# Substitutions in an antibody Fv modelled against a Bordetella pertussis TolC family protein

Target, a TolC family protein from Bordetella pertussis (possibly one domain): MRSYLNLQNAFAQREVLQRVLSQRAEVVDLTRGRKAAGLDTEVEVKQAESSLAAGRVELTRNETTIAQLRNQVAALAGAGPVRGQALAPVALT

Starting Fv (chains H: and L:, each numbered sequentially; target residues are unprefixed): VH: EVQLVESGGGLVQPGGSLRLSCAASGFTLSKYWIHWVRQAPGKGLEWVAATFPDVIVTTYADSVKGRFTISADTSKNTAYLQMNSLRAEDTAVYYCARRIGRYEREILYWGQGTLVTVSS VL: DIQMTQSPSSLSASVGDRVTITCRASQSIDFFLAWYQQKPGKAPKLLIYSASRLQSGVPSRFSGSRSGTDFTLTISSLQPEDFATYYCQQYDSGYTFGQGTKVEIK

Here is the predicted structure of the unmutated complex.
């Protein structure tokens, strides 16, 4: 069951990454508005955009990991990759 | 309970001006992004403008930039949309809206809308 | 400038039908996609956010999915209260709505 636990941890990490991306996207909103008001420069905007882009890369890596773990769990249960794609997050308390 | 109540809509001639109000209750308006979204009769939704009052930031759709001004009065917990140089294509129901939270960018809370008609 | 192309523009369905509405972004918007329901004379209601997350209080018959820049809203078993217009909306860069899909009773 180690693969199933790894899959659940990858789902939890996705939640964290998506929350971070939402926060970074909000900072982009702020810096773009501040630049339009003359309070920030293009440098601040580009820094915020770069931080968001880095977060997108991390989320993509996590989604790849999830896909690989789904296939691994499905193979162990005697089911093909299609059933693995149906596996869903379980909320951890 | 989070509530947004728009007012100030009505009939106005082309080239005229109108100011919409969005009275907020159940939260401190200045702590959130506040949005205006409009919908022409029988048409889809169009984002118009947003403000984050505490950091004095405003953004506008290209279609209204230079004609509309979004602002807020924190003492009245109210946002405003000043609409100048109105055109027939500005005819719409105008909604005031708020995001789910401070950092969540999805829009969850909407007012009932106020109708603006730009007609001779 | 991100465009959202929604299809179909309208559909007719019966209570109990499975309904699928699609939305295509003109460029990558990652997971920054929401679905709204709107009934005549009412404000939009958030159904789905982050492409696939169900908003609190929304029935589980609603679901959202993503494949690249294609997004899907599914109603697994249409109910009488589901006859409405549905909008997708991107919030990756600015805010852009699809043109809407009207779901009508057959």
């Amino acid at each position: 069951m180690r693969s199933y636990l790894n899959l659940q941890n990858a789902f939890a990490q996705r939640e964290v990454l998506q929350r971070v991306l939402s926060q970074r996207a909000e900072v982009v909103d702020l810096t773009r508005g501040r630049k339009a008001a003359g309070l920030d420069t293009e440098v601040e905007v580009k820094q915020a955009e770069s931080s968001l882009a880095a977060g997108r890369v991390e989320l993509t890596r996590n989604e790849t990991t999830i896909a690989q773990l789904r296939n691994q769990v499905a193979a162990l249960a005697g089911a093909g990759p299609v059933r693995g794609q149906a596996l869903a997050p379980v909320a951890l308390t | 309970e989070v509530q947004l109540v728009e007012s100030g809509g009505g009939l106005v001639q082309p080239g005229g001006s109108l100011r919409l109000s969005c009275a907020a209750s159940g939260f401190t308006l200045s702590k959130y992004w506040i949005h205006w979204v409009r919908q022409a009769p029988g048409k889809g939704l169009e984002w118009v403008a947003a403000t984050f009052p505490d950091v004095i930031v405003t953004t506008y759709a290209d279609s209204v930039k230079g004609r509309f001004t979004i602002s807020a009065d924190t003492s009245k917990n109210t946002a405003y949309l000043q609409m100048n140089s109105l055109r027939a294509e500005d005819t719409a129901v105008y909604y005031c809206a708020r995001r789910i939270g401070r950092y969540e960018r999805e829009i969850l809370y909407w007012g009932q809308g106020t109708l603006v008609t730009v007609s001779s | 400038d991100i465009q959202m192309t929604q299809s179909p523009s309208s559909l007719s369905a019966s209570v109990g039908d499975r309904v699928t509405i699609t939305c295509r972004a003109s460029q990558s918007i990652d997971f920054f996609l929401a679905w709204y329901q709107q009934k005549p004379g009412k404000a939009p209601k958030l159904l789905i956010y982050s492409a696939s997350r169900l908003q609190s209080g929304v029935p589980s018959r609603f679901s959202g999915s993503r494949s690249g820049t294609d997004f899907t809203l599914t109603i697994s078993s249409l109910q009488p209260e589901d006859f409405a217009t549905y909008y997708c909306q991107q919030y990756d860069s600015g805010y852009t709505f699809g043109q809407g899909t009207k779901v009508e009773i057959k």

All structures and effects on binding described here are computational predictions, not measurements.

## H:E106Y/L:D92F

In simulations of the complex, this mutant is predicted to bind more favorably than the starting design. In CDR-L3, L:D92 forms a salt bridge with R56, whereas L:F92 lies against both L52 and R56, plausibly burying more nonpolar surface. Neither residue at H:106 in CDR-H3 contacts the target consistently, although H:R99 gains a salt bridge to E26. The contributions cannot be separated, and both substitutions enter the parent.

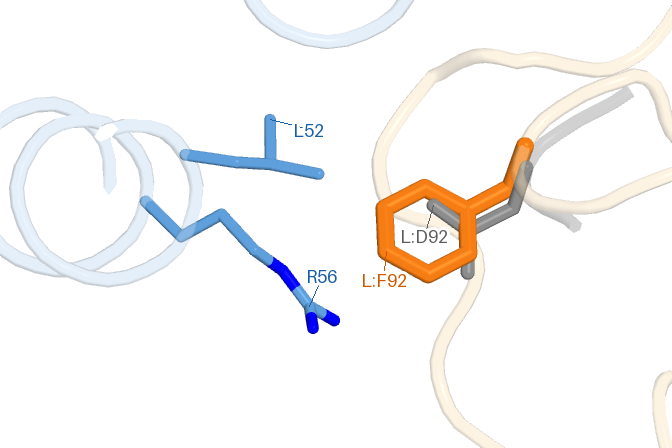
L:D92F with L52 and R56, showing the old side chain in gray, the new one in orange and target residues in blue. These views use one predicted model apiece and draw its polar contacts as dashes; only those that persist from model to model count as bonds in the text.

## H:I56G

According to the prediction, this mutant binds much like the parent. H:I56 in CDR-H2 only grazes L39, so glycine probably has little to lose. H:V55 settles against L30, while H:W33 loses its contact with D29. The parent is retained.

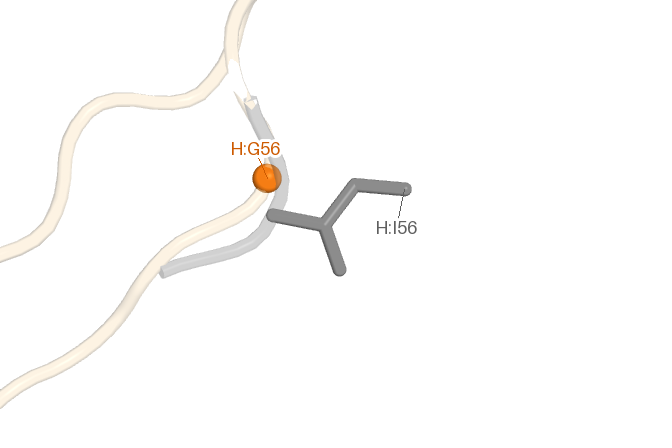
H:I56G, with no target residue close enough to be drawn.

## H:V55A/H:I100K

Predicted binding after these substitutions is better than that of the parent. H:V55 in CDR-H2 brushes L30 and R34, and alanine brushes only L30. Neither residue at H:100 in CDR-H3 holds a lasting contact. The contacts do not explain the gain, and both substitutions are carried forward.

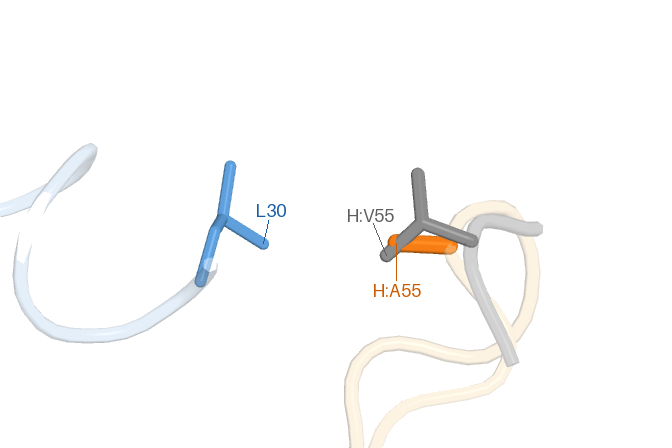
H:V55A with target L30.

## H:V57A

In the modelled complex, this mutant binds more favorably than the parent. H:V57 rests on G33, whereas alanine reaches both G33 and R34. The surrounding CDR-H2 also engages: the H:A55 backbone hydrogen-bonds to R34, H:I56 meets L39, and H:T58 forms a main-chain hydrogen bond with the G33 backbone. A smaller side chain probably lets the loop approach the helix where glycine leaves its backbone exposed. This mutant becomes the parent.

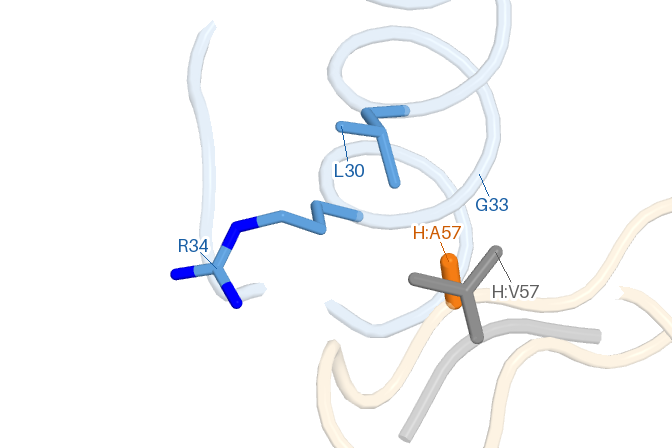
H:V57A with target L30, G33 and R34.

## H:R105E

The prediction has this mutant binding far worse than the parent. H:R105 in CDR-H3 lies across A25 and E26 and forms a salt bridge with D29. Glutamate gives up these contacts and touches only S22, probably because the acidic E26 and D29 repel it. Arginine is retained.

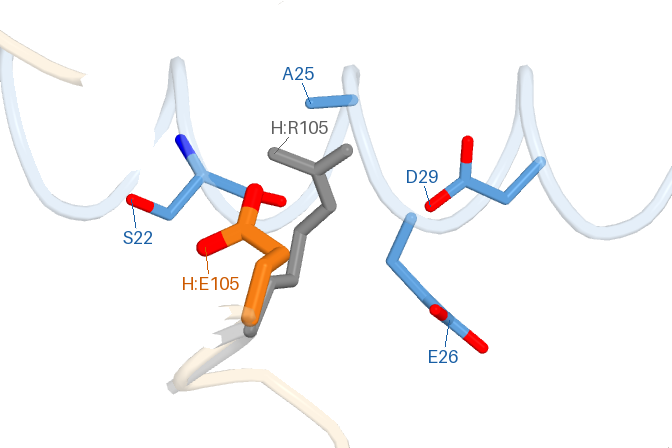
H:R105E with target S22, A25, E26 and D29.

## H:T58Y/H:Y103H

Computed binding of this mutant is on par with that of the parent. H:Y58 preserves the main-chain bond to G33 and adds contact with A37, while H:A57 loses R34. In CDR-H3, H:Y103 touches Q23 and E26, but histidine touches only Q23. Gains and losses may offset one another, and neither substitution is kept.

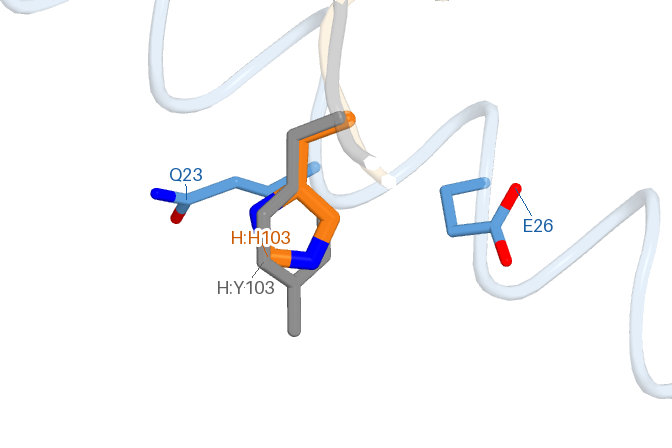
H:Y103H with target Q23 and E26.

## H:R105V/L:I29N

This mutant is predicted to bind less favorably than the parent. H:V105 still covers A25 and E26 but cannot pair with D29, and the H:R99 salt bridge to E26 also disappears. In CDR-L1, L:N29 loses the isoleucine's marginal contact with R56. Hydrogen bonds from the L:S28 backbone to R56 and from L:S93 to R32 are lost too. Together with H:R105E, this suggests that H:105 needs positive charge, although L:I29N may contribute. Both are discarded.

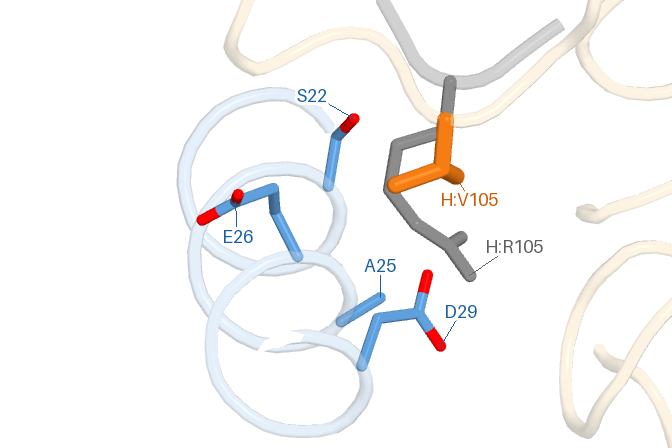
H:R105V with target S22, A25, E26 and D29.

## H:I56F

According to the prediction, this mutant binds about as well as the parent. Phenylalanine lies against L39 as isoleucine does, so this target loop appears to accept either hydrophobic shape without rewarding extra bulk. The parent is unchanged.

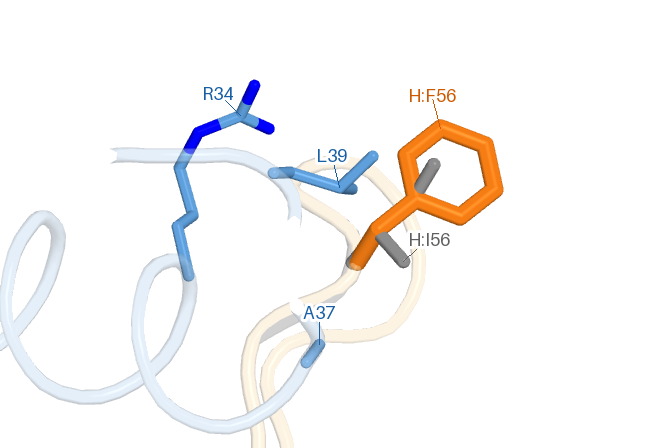
H:I56F with target R34, A37 and L39.

## H:R99K/L:F31Y

Predicted binding after these substitutions is worse than that of the parent. H:R99 in CDR-H3 bridges both E26 and D29, whereas lysine, with its more compact charged group, pairs only with E26. In CDR-L1, L:Y31 keeps the phenylalanine's contacts with Q18 and L59 but loses L21, perhaps because the hydroxyl shifts the ring. Salt bridges from H:R102 to E26 and from framework L:R66 to E63 also disappear. Either substitution could be responsible, and neither is kept.

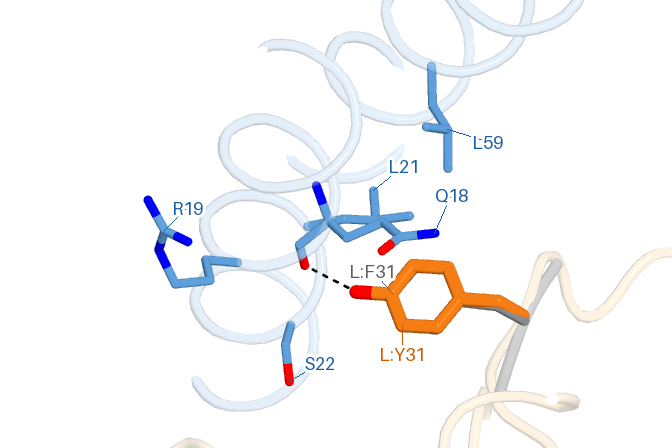
L:F31Y with target Q18, R19, L21, S22 and L59.

## H:T58F

In the modelled complex, this mutant binds about as favorably as the parent. Like tyrosine, phenylalanine keeps the main-chain bond to G33 and adds contact with A37. H:58 thus appears to act mainly through its backbone, and threonine is retained.

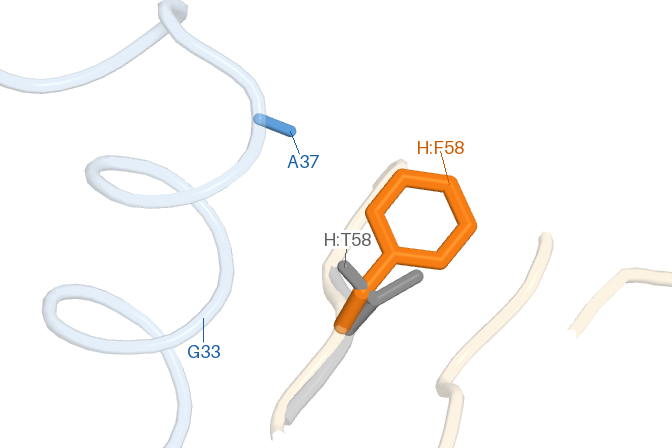
H:T58F with target G33 and A37.

## H:W33L/L:R53N

This mutant is predicted to bind worse than the parent. H:W33 in CDR-H1 hydrogen-bonds to E26 and lies against D29, whereas leucine has no side-chain donor and only skims E26. In CDR-L2, L:R53 forms a salt bridge with E15 and a hydrogen bond with Q18, both lost with the shorter, neutral asparagine. CDR-H2 also rearranges, gaining contacts with E26, D29 and L30 while releasing R34 and L39. The penalty cannot be assigned to either substitution alone, and both are discarded.

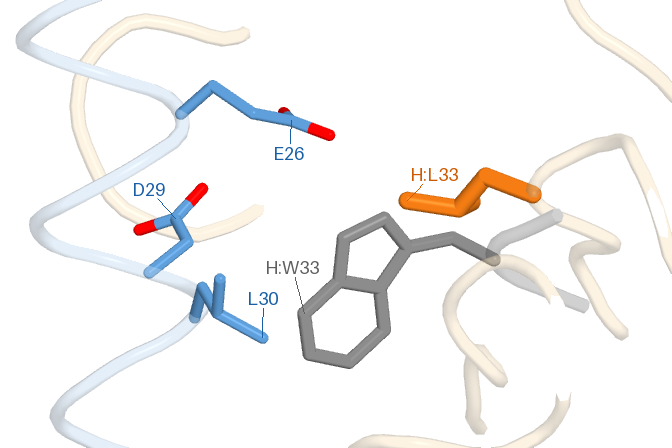
H:W33L with target E26, D29 and L30.

## H:I56G/H:A57V

Computed binding of this mutant is weaker than that of the parent. H:G56 gives up L39 and only brushes A37. H:V57 still touches G33 and R34, but the backbone hydrogen bonds of H:A55 and H:T58 vanish, consistent with valine holding the loop away from the helix. H:I56G was neutral earlier, but it now removes a firmer contact and may add to the loss. The parent is retained.

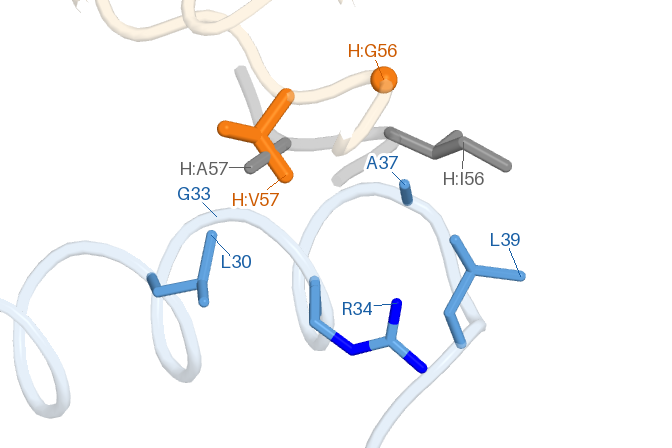
H:I56G/H:A57V with target L30, G33, R34, A37 and L39.

## H:R102V/H:Y103F

In the modelled complex, this mutant binds about as favorably as the parent. H:V102 stays against E26 without the arginine's salt bridge, and H:F103 keeps the tyrosine's contacts with Q23 and E26. The charge and the hydroxyl seem dispensable in this CDR-H3 combination, perhaps because H:W33 and H:R99 already provide E26 with polar partners. Neither substitution is carried forward.

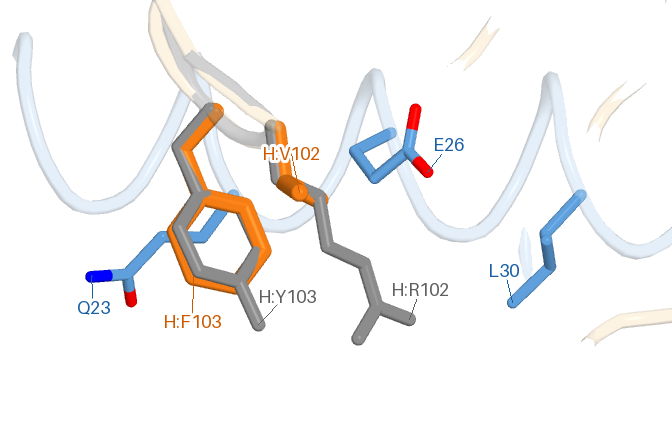
H:R102V/H:Y103F with target Q23, E26 and L30.

## H:A57V/L:R53S

According to the prediction, this mutant binds worse than the parent. H:V57 again touches G33 and R34 while the backbone bonds of H:A55 and H:T58 disappear. L:S53 loses the arginine's interactions with E15 and Q18, and the L:S28 backbone releases R56. Because valine at H:57 is already disfavored, the cost of L:R53S itself remains uncertain. Both are discarded.

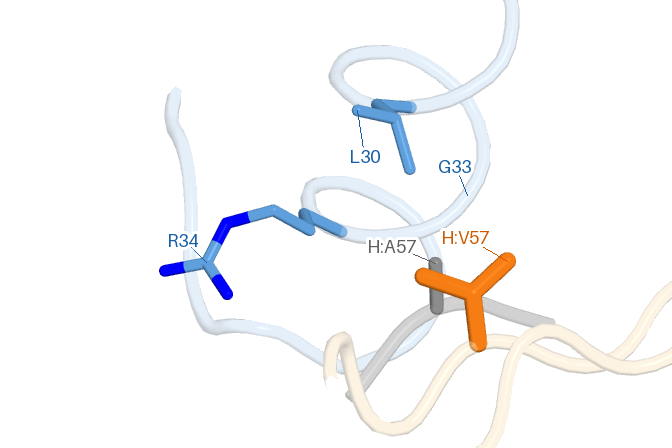
H:A57V with target L30, G33 and R34.

## L:F32G

Predicted binding after this substitution is worse than that of the parent. L:F32 in CDR-L1 covers L21, S22 and A25, whereas glycine makes no persistent contact, and neighboring L:F31 loses L21 as well. The ring probably both buries this helical surface and supports its neighbor. Phenylalanine is retained.

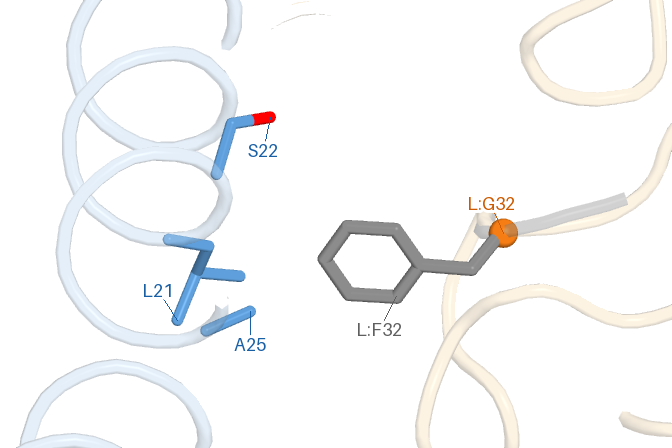
L:F32G with target L21, S22 and A25.

## Final design and target preferences

The best design carries H:V55A/H:V57A/H:I100K/H:E106Y/L:D92F. It is predicted to bind far better than the starting Fv, with a confidently modelled interface.

Final sequence: VH: EVQLVESGGGLVQPGGSLRLSCAASGFTLSKYWIHWVRQAPGKGLEWVAATFPDAIATTYADSVKGRFTISADTSKNTAYLQMNSLRAEDTAVYYCARRKGRYERYILYWGQGTLVTVSS VL: DIQMTQSPSSLSASVGDRVTITCRASQSIDFFLAWYQQKPGKAPKLLIYSASRLQSGVPSRFSGSRSGTDFTLTISSLQPEDFATYYCQQYFSGYTFGQGTKVEIK

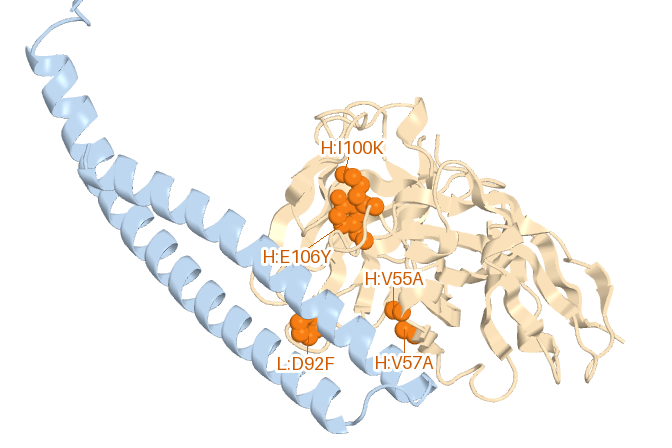
The final complex, with the target in pale blue, the binder in pale orange and side chains that differ from the start as orange spheres.

The predictions favor positive charge facing E26 and D29, most clearly arginine at H:105, where glutamate is strongly disfavored. They also favor an aromatic ring at L:32 over L21, S22 and A25. Opposite G33, they prefer alanine to valine at H:57, apparently because it lets the CDR-H2 backbone hydrogen-bond to the target.

Evidence from paired substitutions is less certain. It supports H:R99 and H:W33 at the acidic patch, L:R53 at E15 and Q18, L:F31 against L21 and L59, and L:F92 against L52 and R56. The roles of H:A55, H:K100 and H:Y106 remain unresolved.

Positions H:56, H:58, H:102 and H:103 appear more tolerant, and added aromatic bulk at H:56 or H:58 brings no clear predicted gain. The changes to avoid are removing or reversing the charge facing D29, stripping the ring from L:32, and crowding G33.